Target, an S-phase kinase-associated protein from asterids (possibly a single domain): MSSSKTIVLRSSDGETFVVDEVVAVESQTIKHMIEDGCADTSIPLPNVTSKILSKVIEYCKKHVETPNSDERSLKRILNPLILTL

Starting binder, a nanobody: QVQLVESGGGLVQPGGSLRLSCAASGSISRFNYVGWYRQAPGEQRESVASMLRKGMAIYADSVKGRFTISRDNAKNTVALQMNSLKPEDTAVYYCHASRLLRGEVYDYWGQGTQVTVSS

The two are predicted to dock like this:
Amino acid sequence: MSSSKTIVLRSSDGETFVVDEVVAVESQTIKHMIEDGCADTSIPLPNVTSKILSKVIEYCKKHVETPNSDERSLKRILNPLILTL
Amino acid sequence: QVQLVESGGGLVQPGGSLRLSCAASGSISRFNYVGWYRQAPGEQRESVASMLRKGMAIYADSVKGRFTISRDNAKNTVALQMNSLKPEDTAVYYCHASRLLRGEVYDYWGQGTQVTVSS
Repeated sequence: MSSSKTIVLRSSDGETFVVDEVVAVESQTIKHMIEDGCADTSIPLPNVTSKILSKVIEYCKKHVETPNSDERSLKRILNPLILTL
Repeated sequence: QVQLVESGGGLVQPGGSLRLSCAASGSISRFNYVGWYRQAPGEQRESVASMLRKGMAIYADSVKGRFTISRDNAKNTVALQMNSLKPEDTAVYYCHASRLLRGEVYDYWGQGTQVTVSS
């Protein structure tokens, strides 16, 4: 019984973030890396600082929890950042 | 215990090239990825290039097309070919290796090699 799996992300400044796979796949870039079999590694994101990555992770967590929330306006601002991960 | 030792740094004019090498005391094939970071004085350390176990290379946007990471598992070395160097590339360059084992991250760092791009 495996109800969740975690992925480890590494920011450009070297900080690590442990996130649920459900949250991580909100990013198409990370989703593609998981589909390519990279889930067994920490995933380096060399173009996203820890400051930005923490905000992206926070947004993705809220989107998973409340997909039709008022946070759709934040999606317009944050979606380009998520795509450039 | 794995040790990483960088070499190949130095002073070079803008537009020049350098090749950095990193020798590992143990097998680098055990790492999930190997790579290079750099840090200029007063700046935050930043990732330059990484190579995953399966051979995928990932680069910072600032170096794409100019830098090439490679590795030789038989020789336990990682290399960074740096072409078209700019003054902005001036930094201490660190060899890095990372292993993810049972959900825990293990990091190994070299001592660094100075790269200076100046006329």

Residues are numbered sequentially along each chain, not by an antibody scheme. The target's site had two main parts. One comprised strand residues Val8, Arg10, Gly14 and Thr16, with a turn at Ser12 and Asp13. The other was a loop stretch including Cys38, Asp40, Thr41, Ser42, Pro44, Pro46 and Asn47, with helical Met33 and Asp36 nearby. The nanobody's CDR3 and framework mainly faced the first part, and CDR1 and CDR2 the second. All structures and binding changes described here were computed, and none was measured in the lab.

## Trial 1: Asn32Ser and Ser50Val

Asn32Ser in CDR1 and Ser50Val in CDR2 were predicted to strengthen binding. Asn32 had hydrogen-bonded to the target's Asp40 backbone and rested against Thr41, whereas serine only grazed Ser42. Val50 kept the contact with the target's Pro44 and added Pro46. A nonpolar side chain plausibly suits proline rings, though neither substitution can be credited alone. Both were carried forward.

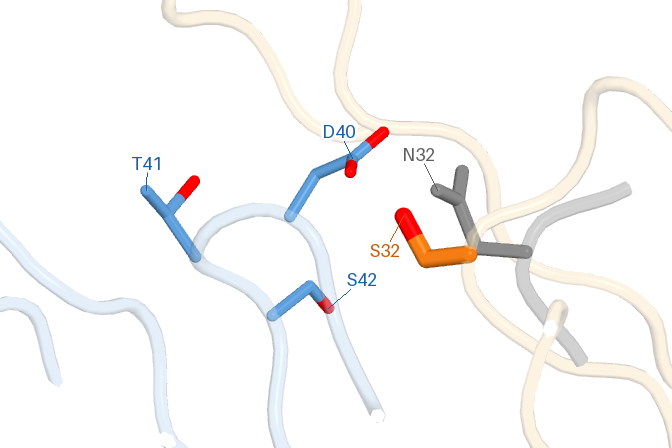
Asn32Ser near Asp40, Thr41 and Ser42, with the old side chain gray, the new one orange and target residues blue. Throughout, dashed lines are the polar contacts of just the one model drawn; some don't hold up in repeat predictions, and the text doesn't count them.

## Trial 2: Arg53Phe

The predicted effect of Arg53Phe in CDR2 was detrimental. Arginine had formed a salt bridge with the target's Asp40, while phenylalanine found no lasting partner. A nonpolar ring probably had little to offer beside that carboxylate, and Arg53 was retained.

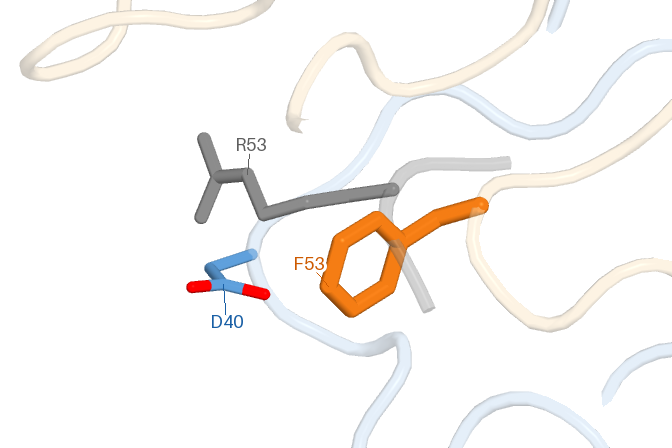
Arg53Phe beside the target's Asp40.

## Trial 3: Tyr33Gln

After Tyr33Gln in CDR1, the modelled interface was plausibly more stable. Tyrosine had hydrogen-bonded to the target's Arg10 and leaned on Pro44. Glutamine instead bonded to Thr41 and to both the side chain and backbone of Ser42, and the binder's Ser32 gained a bond to Thr41. An amide can both donate and accept hydrogen bonds, which likely suited this hydroxyl-rich loop. The variant became the best design so far.

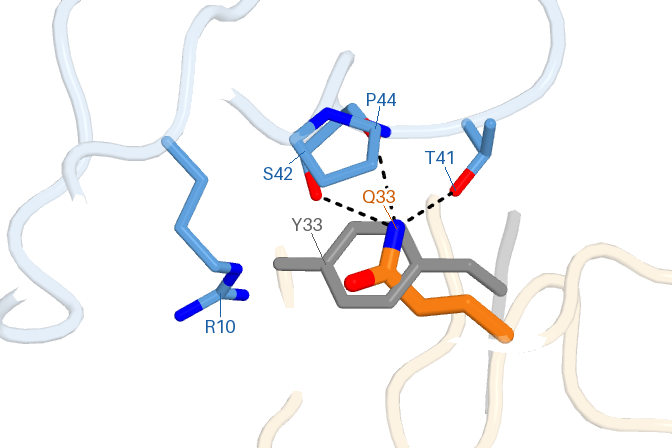
Tyr33Gln with the target's Arg10, Thr41, Ser42 and Pro44.

## Trial 4: Met56Lys and Val105Ile

With Met56Lys in CDR2 and Val105Ile in CDR3, the binder was predicted to be looser than the best design so far. Lysine lost methionine's faint contact with the target's Met33 and Cys38. Isoleucine still met the target's Val8 but exchanged Thr16 for Thr41. The binder's Arg53 and Leu100 also let go of Asp40, and its Ser98 stopped bonding to Arg10. Neither substitution was kept.

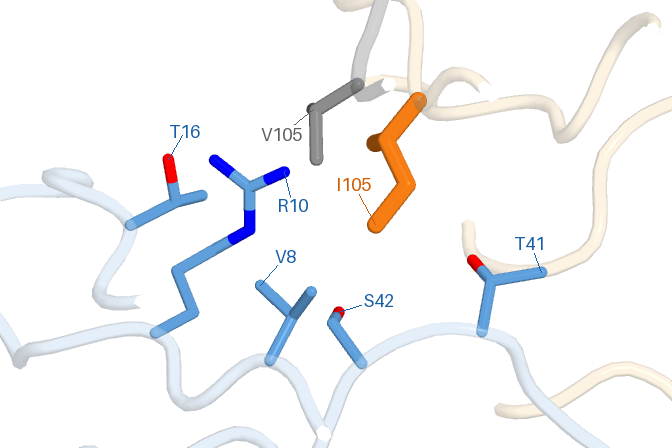
Val105Ile among the target's Val8, Arg10, Thr16 and Thr41.

## Trial 5: Leu52Phe

Leu52Phe in CDR2 brought a large predicted loss of binding. The ring kept leucine's contacts with the target's Cys38 and Pro44 and added Met33. Over in CDR3, however, Ser98 lost the target's Arg10 and Val105 lost Thr16. The extra bulk may have disturbed how the whole nanobody sat, so that a local gain cost contacts elsewhere. Leu52 stayed.

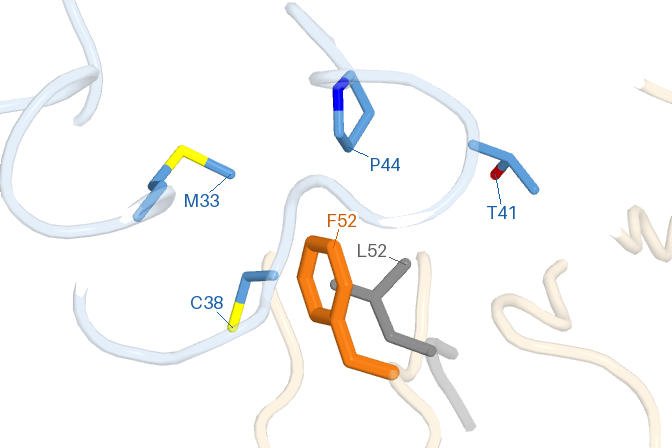
Leu52Phe with the target's Met33, Cys38, Thr41 and Pro44.

## Trial 6: Met56Phe and Val105Phe

The binder was changed by Met56Phe and Val105Phe, and severe impairment of binding was predicted. The variant could not be placed reliably on the target, so its contacts offered no explanation. A ring may have been too big for the spot Val105 occupied against the target's Val8 and Thr16, but Phe56 could also have contributed. The pair was discarded.

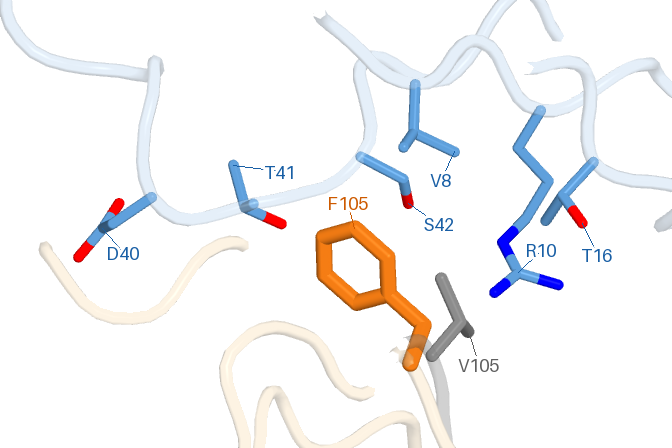
Val105Phe near the target's Val8, Arg10, Thr16 and Thr41.

## Trial 7: Tyr59Arg and Val105Ile

Tyr59Arg in CDR2, combined with Val105Ile, was predicted to weaken binding. Tyrosine had only brushed the target's Pro46 and Asn47, and arginine brushed Pro46 alone. Isoleucine again traded the target's Thr16 for Thr41, while the binder's Ser98 lost Arg10 and its Leu100 lost Asp40. The echo of trial 4 cast suspicion on Ile105. Neither was adopted.

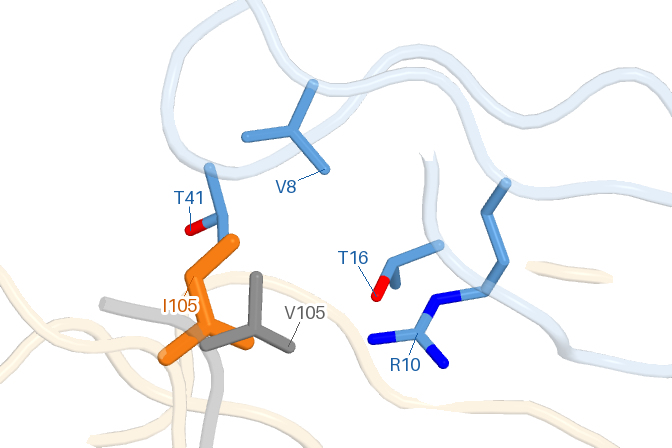
Val105Ile with the target's Val8, Arg10, Thr16 and Thr41.

## Trial 8: His96Phe and Asp107Gln

The computed effect of His96Phe and Asp107Gln, both in CDR3, was strongly detrimental. His96 had lightly touched the target's Arg10, and Asp107 had formed a salt bridge with it. The variant had no dependable docked position. Removing arginine's acidic partner was a plausible cause, although the added ring was not tested separately. Both original residues stayed.

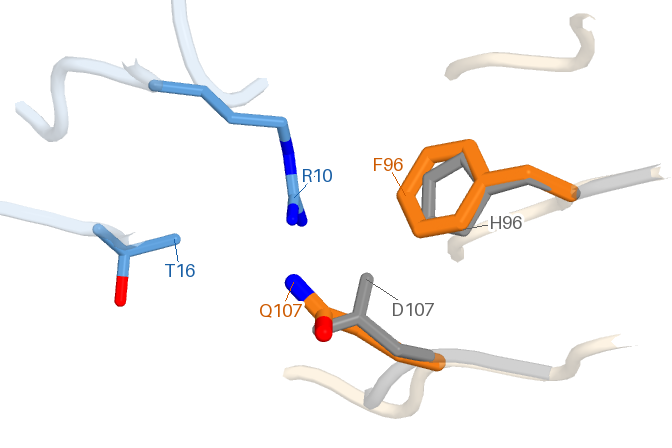
His96Phe and Asp107Gln laid onto the earlier design's pose, near the target's Arg10 and Thr16.

## Trial 9: Ser32Asn and Val105Ile

After Ser32Asn and Val105Ile, the modelled interface was plausibly less stable. Asparagine lay against the target's Asp40 and Thr41 but lacked serine's hydrogen bond to Thr41. Isoleucine held only Val8, and once more the binder's Ser98 and Leu100 lost their links to Arg10 and Asp40. This suggested that even one extra carbon at position 105 unsettled CDR3. The variant was set aside.

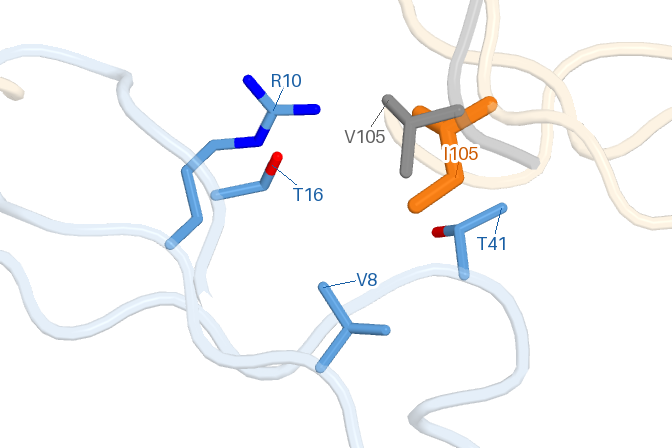
Val105Ile beside the target's Val8, Arg10, Thr16 and Thr41.

## Trial 10: Arg53His and Tyr59Arg

With Arg53His and Tyr59Arg, predicted binding was on par with the best design so far. Histidine gave up the salt bridge to the target's Asp40, Arg59 merely skimmed Pro46, and the binder's Leu100 picked up Val8. The bridge therefore seemed dispensable here, with polar histidine perhaps tolerated better than phenylalanine had been. The pair was not carried forward.

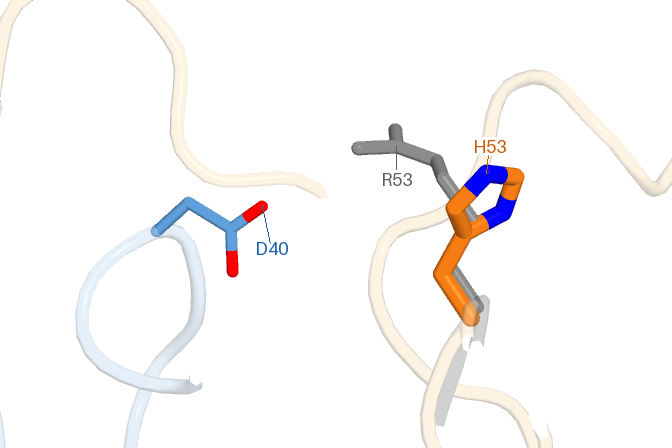
Arg53His near the target's Asp40.

## Trial 11: Val105Leu

Val105Leu resulted in a large predicted loss of binding. Leucine left the target's Val8 and Thr16 for Thr41, and the binder's Ser98 and Leu100 again lost Arg10 and Asp40. New contacts from the binder's Met56 and Ile58 to the target's Met33 did not compensate. Made alone, this substitution supported the inference that the strand surface favored compact valine, which was retained.

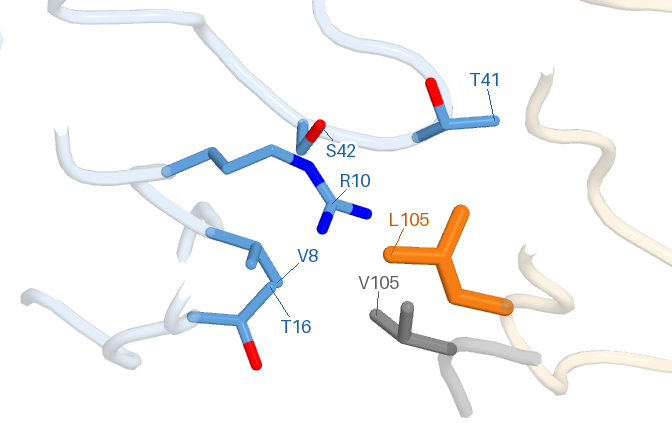
Val105Leu with the target's Val8, Arg10, Thr16 and Thr41.

## Trial 12: Asp107Trp

The binder was changed by Asp107Trp, and what followed was a steep fall in predicted binding. No trustworthy arrangement of the complex emerged. Like glutamine in trial 8, tryptophan could not supply a negative charge for the target's Arg10, and its bulk may have added to the problem. Asp107 was kept.

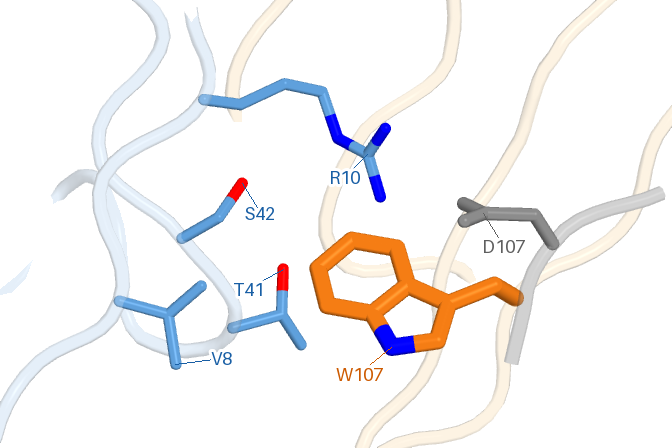
Asp107Trp near the target's Val8, Arg10, Thr41 and Ser42.

## Trial 13: Ala57Thr and Ile58Leu

Ala57Thr and Ile58Leu in CDR2 were predicted to strengthen binding. Neither residue at position 57 made sustained contact with the target, and leucine lay against Pro44 and Pro46 just as isoleucine had. The contacts did not explain the gain, though a subtler fit over the prolines was possible. This became the best design so far.

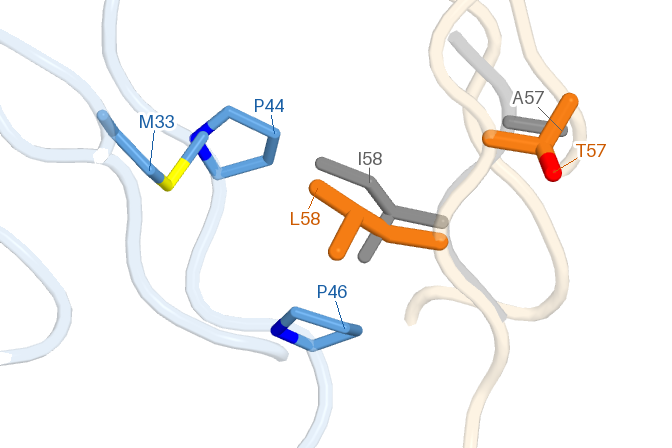
Ile58Leu and Ala57Thr with the target's Met33, Pro44 and Pro46.

## Trial 14: Ser32Asn

The predicted effect of Ser32Asn alone was neutral. Asparagine replaced serine's hydrogen bond to the target's Thr41 with one to the Asp40 backbone and still rested on Thr41. Either small polar residue apparently served, which pointed further toward Ile105 as the problem in trial 9. Ser32 remained.

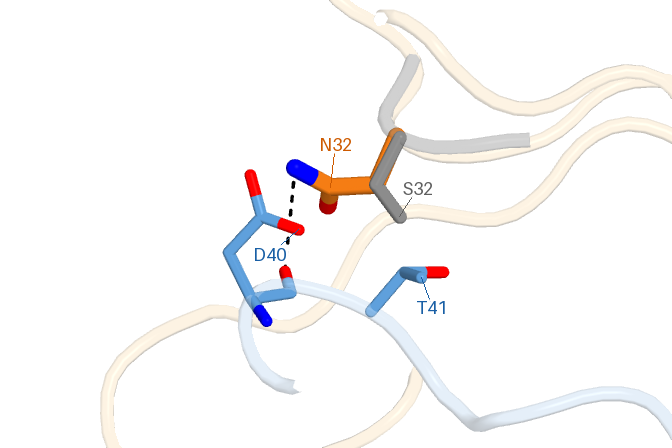
Ser32Asn beside the target's Asp40 and Thr41.

## Trial 15: Arg53Asn and Leu100Arg

After Arg53Asn and the CDR3 substitution Leu100Arg, the modelled interface was plausibly far less stable. Asn53 reduced the salt bridge with the target's Asp40 to a hydrogen bond. Arg100 bonded to the Asp40 backbone but gave up leucine's snug contact with Asp40 and Thr41. The binder's Ser32 and Leu52 also lost close contact with Thr41, and its Val105 moved from Thr16 toward Thr41. Given trial 10, losing leucine seemed the likelier cause, though it was not isolated. Both were dropped.

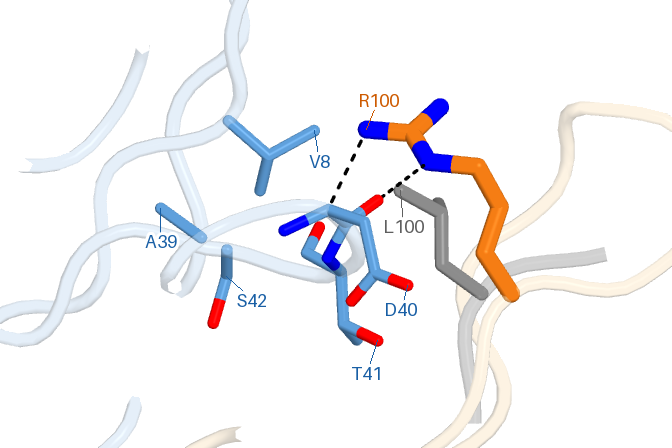
Leu100Arg near the target's Val8, Asp40, Thr41 and Ser42.

## Trial 16: Leu52Gly and Arg53Tyr

With Leu52Gly and Arg53Tyr, the binder was predicted to be much looser than the best design so far. Glycine gave up leucine's hold on the target's Cys38, Thr41 and Pro44, and tyrosine lost the Asp40 salt bridge. The nanobody shifted, bonding to the target's Asp36 through the backbone of its residues 53 to 55, while its Gln33 lost Ser42 and its Tyr37 lost Gly14. Leu52 may have served as a hydrophobic anchor. Neither substitution was kept.

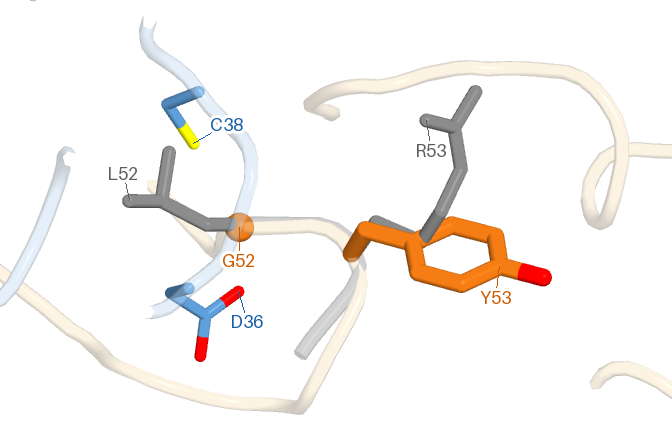
Leu52Gly and Arg53Tyr near the target's Asp36 and Cys38, with the old binder laid onto the new pose.

## Trial 17: Val50Ala and Tyr59Ser

Val50Ala and Tyr59Ser left predicted binding essentially unchanged. Alanine still reached the target's Pro44, which the binder's Gln33 now also touched. Ser59 lacked the backbone hydrogen bond that Tyr59 had made to Asn47 in the best design so far. Both positions seemed able to accept smaller residues, but the pair was not adopted.

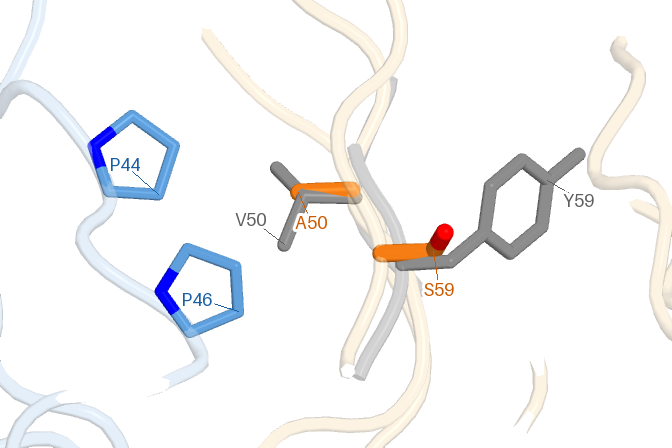
Tyr59Ser and Val50Ala with the target's Pro44 and Pro46.

## The resulting design

The overall best design came from trial 13: QVQLVESGGGLVQPGGSLRLSCAASGSISRFSQVGWYRQAPGEQRESVAVMLRKGMTLYADSVKGRFTISRDNAKNTVALQMNSLKPEDTAVYYCHASRLLRGEVYDYWGQGTQVTVSS

It carried Asn32Ser, Tyr33Gln, Ser50Val, Ala57Thr and Ile58Leu. Its predicted binding was far better than the starting nanobody's, although confidence in the modelled interface was only moderate.

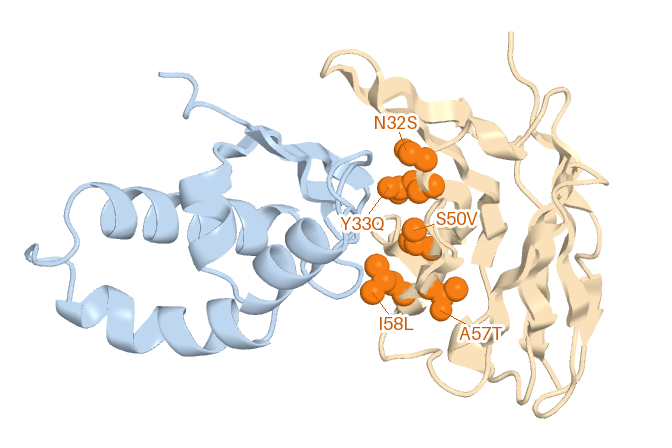
The final complex, with the target pale blue, the binder pale orange and side chains that differ from the start as orange spheres.

## What the target wants

On the strand side, the predictions favored an acidic binder residue at 107 for the target's Arg10, supported by a hydrogen bond from the binder's Ser98, and valine at 105 against the target's Val8 and Thr16. Along the target's loop, they favored glutamine at 33 for Thr41 and Ser42, a small polar residue at 32, and aliphatic side chains: leucine at 52 and probably 100, a small one at 50, and leucine at 58 over the prolines. Arginine at 53 paired with the target's Asp40, though histidine appeared tolerable, and position 59 was permissive. The binder's framework residues Tyr37, Gln44, Arg45, Ser47 and Asp61 also contacted the target but were never varied.

The predictions argued against enlarging position 105, removing the charge at 107, putting phenylalanine at 53, or making 52 much larger or smaller. New contacts did not reliably help when they came at the expense of those with the target's Arg10 and Thr16.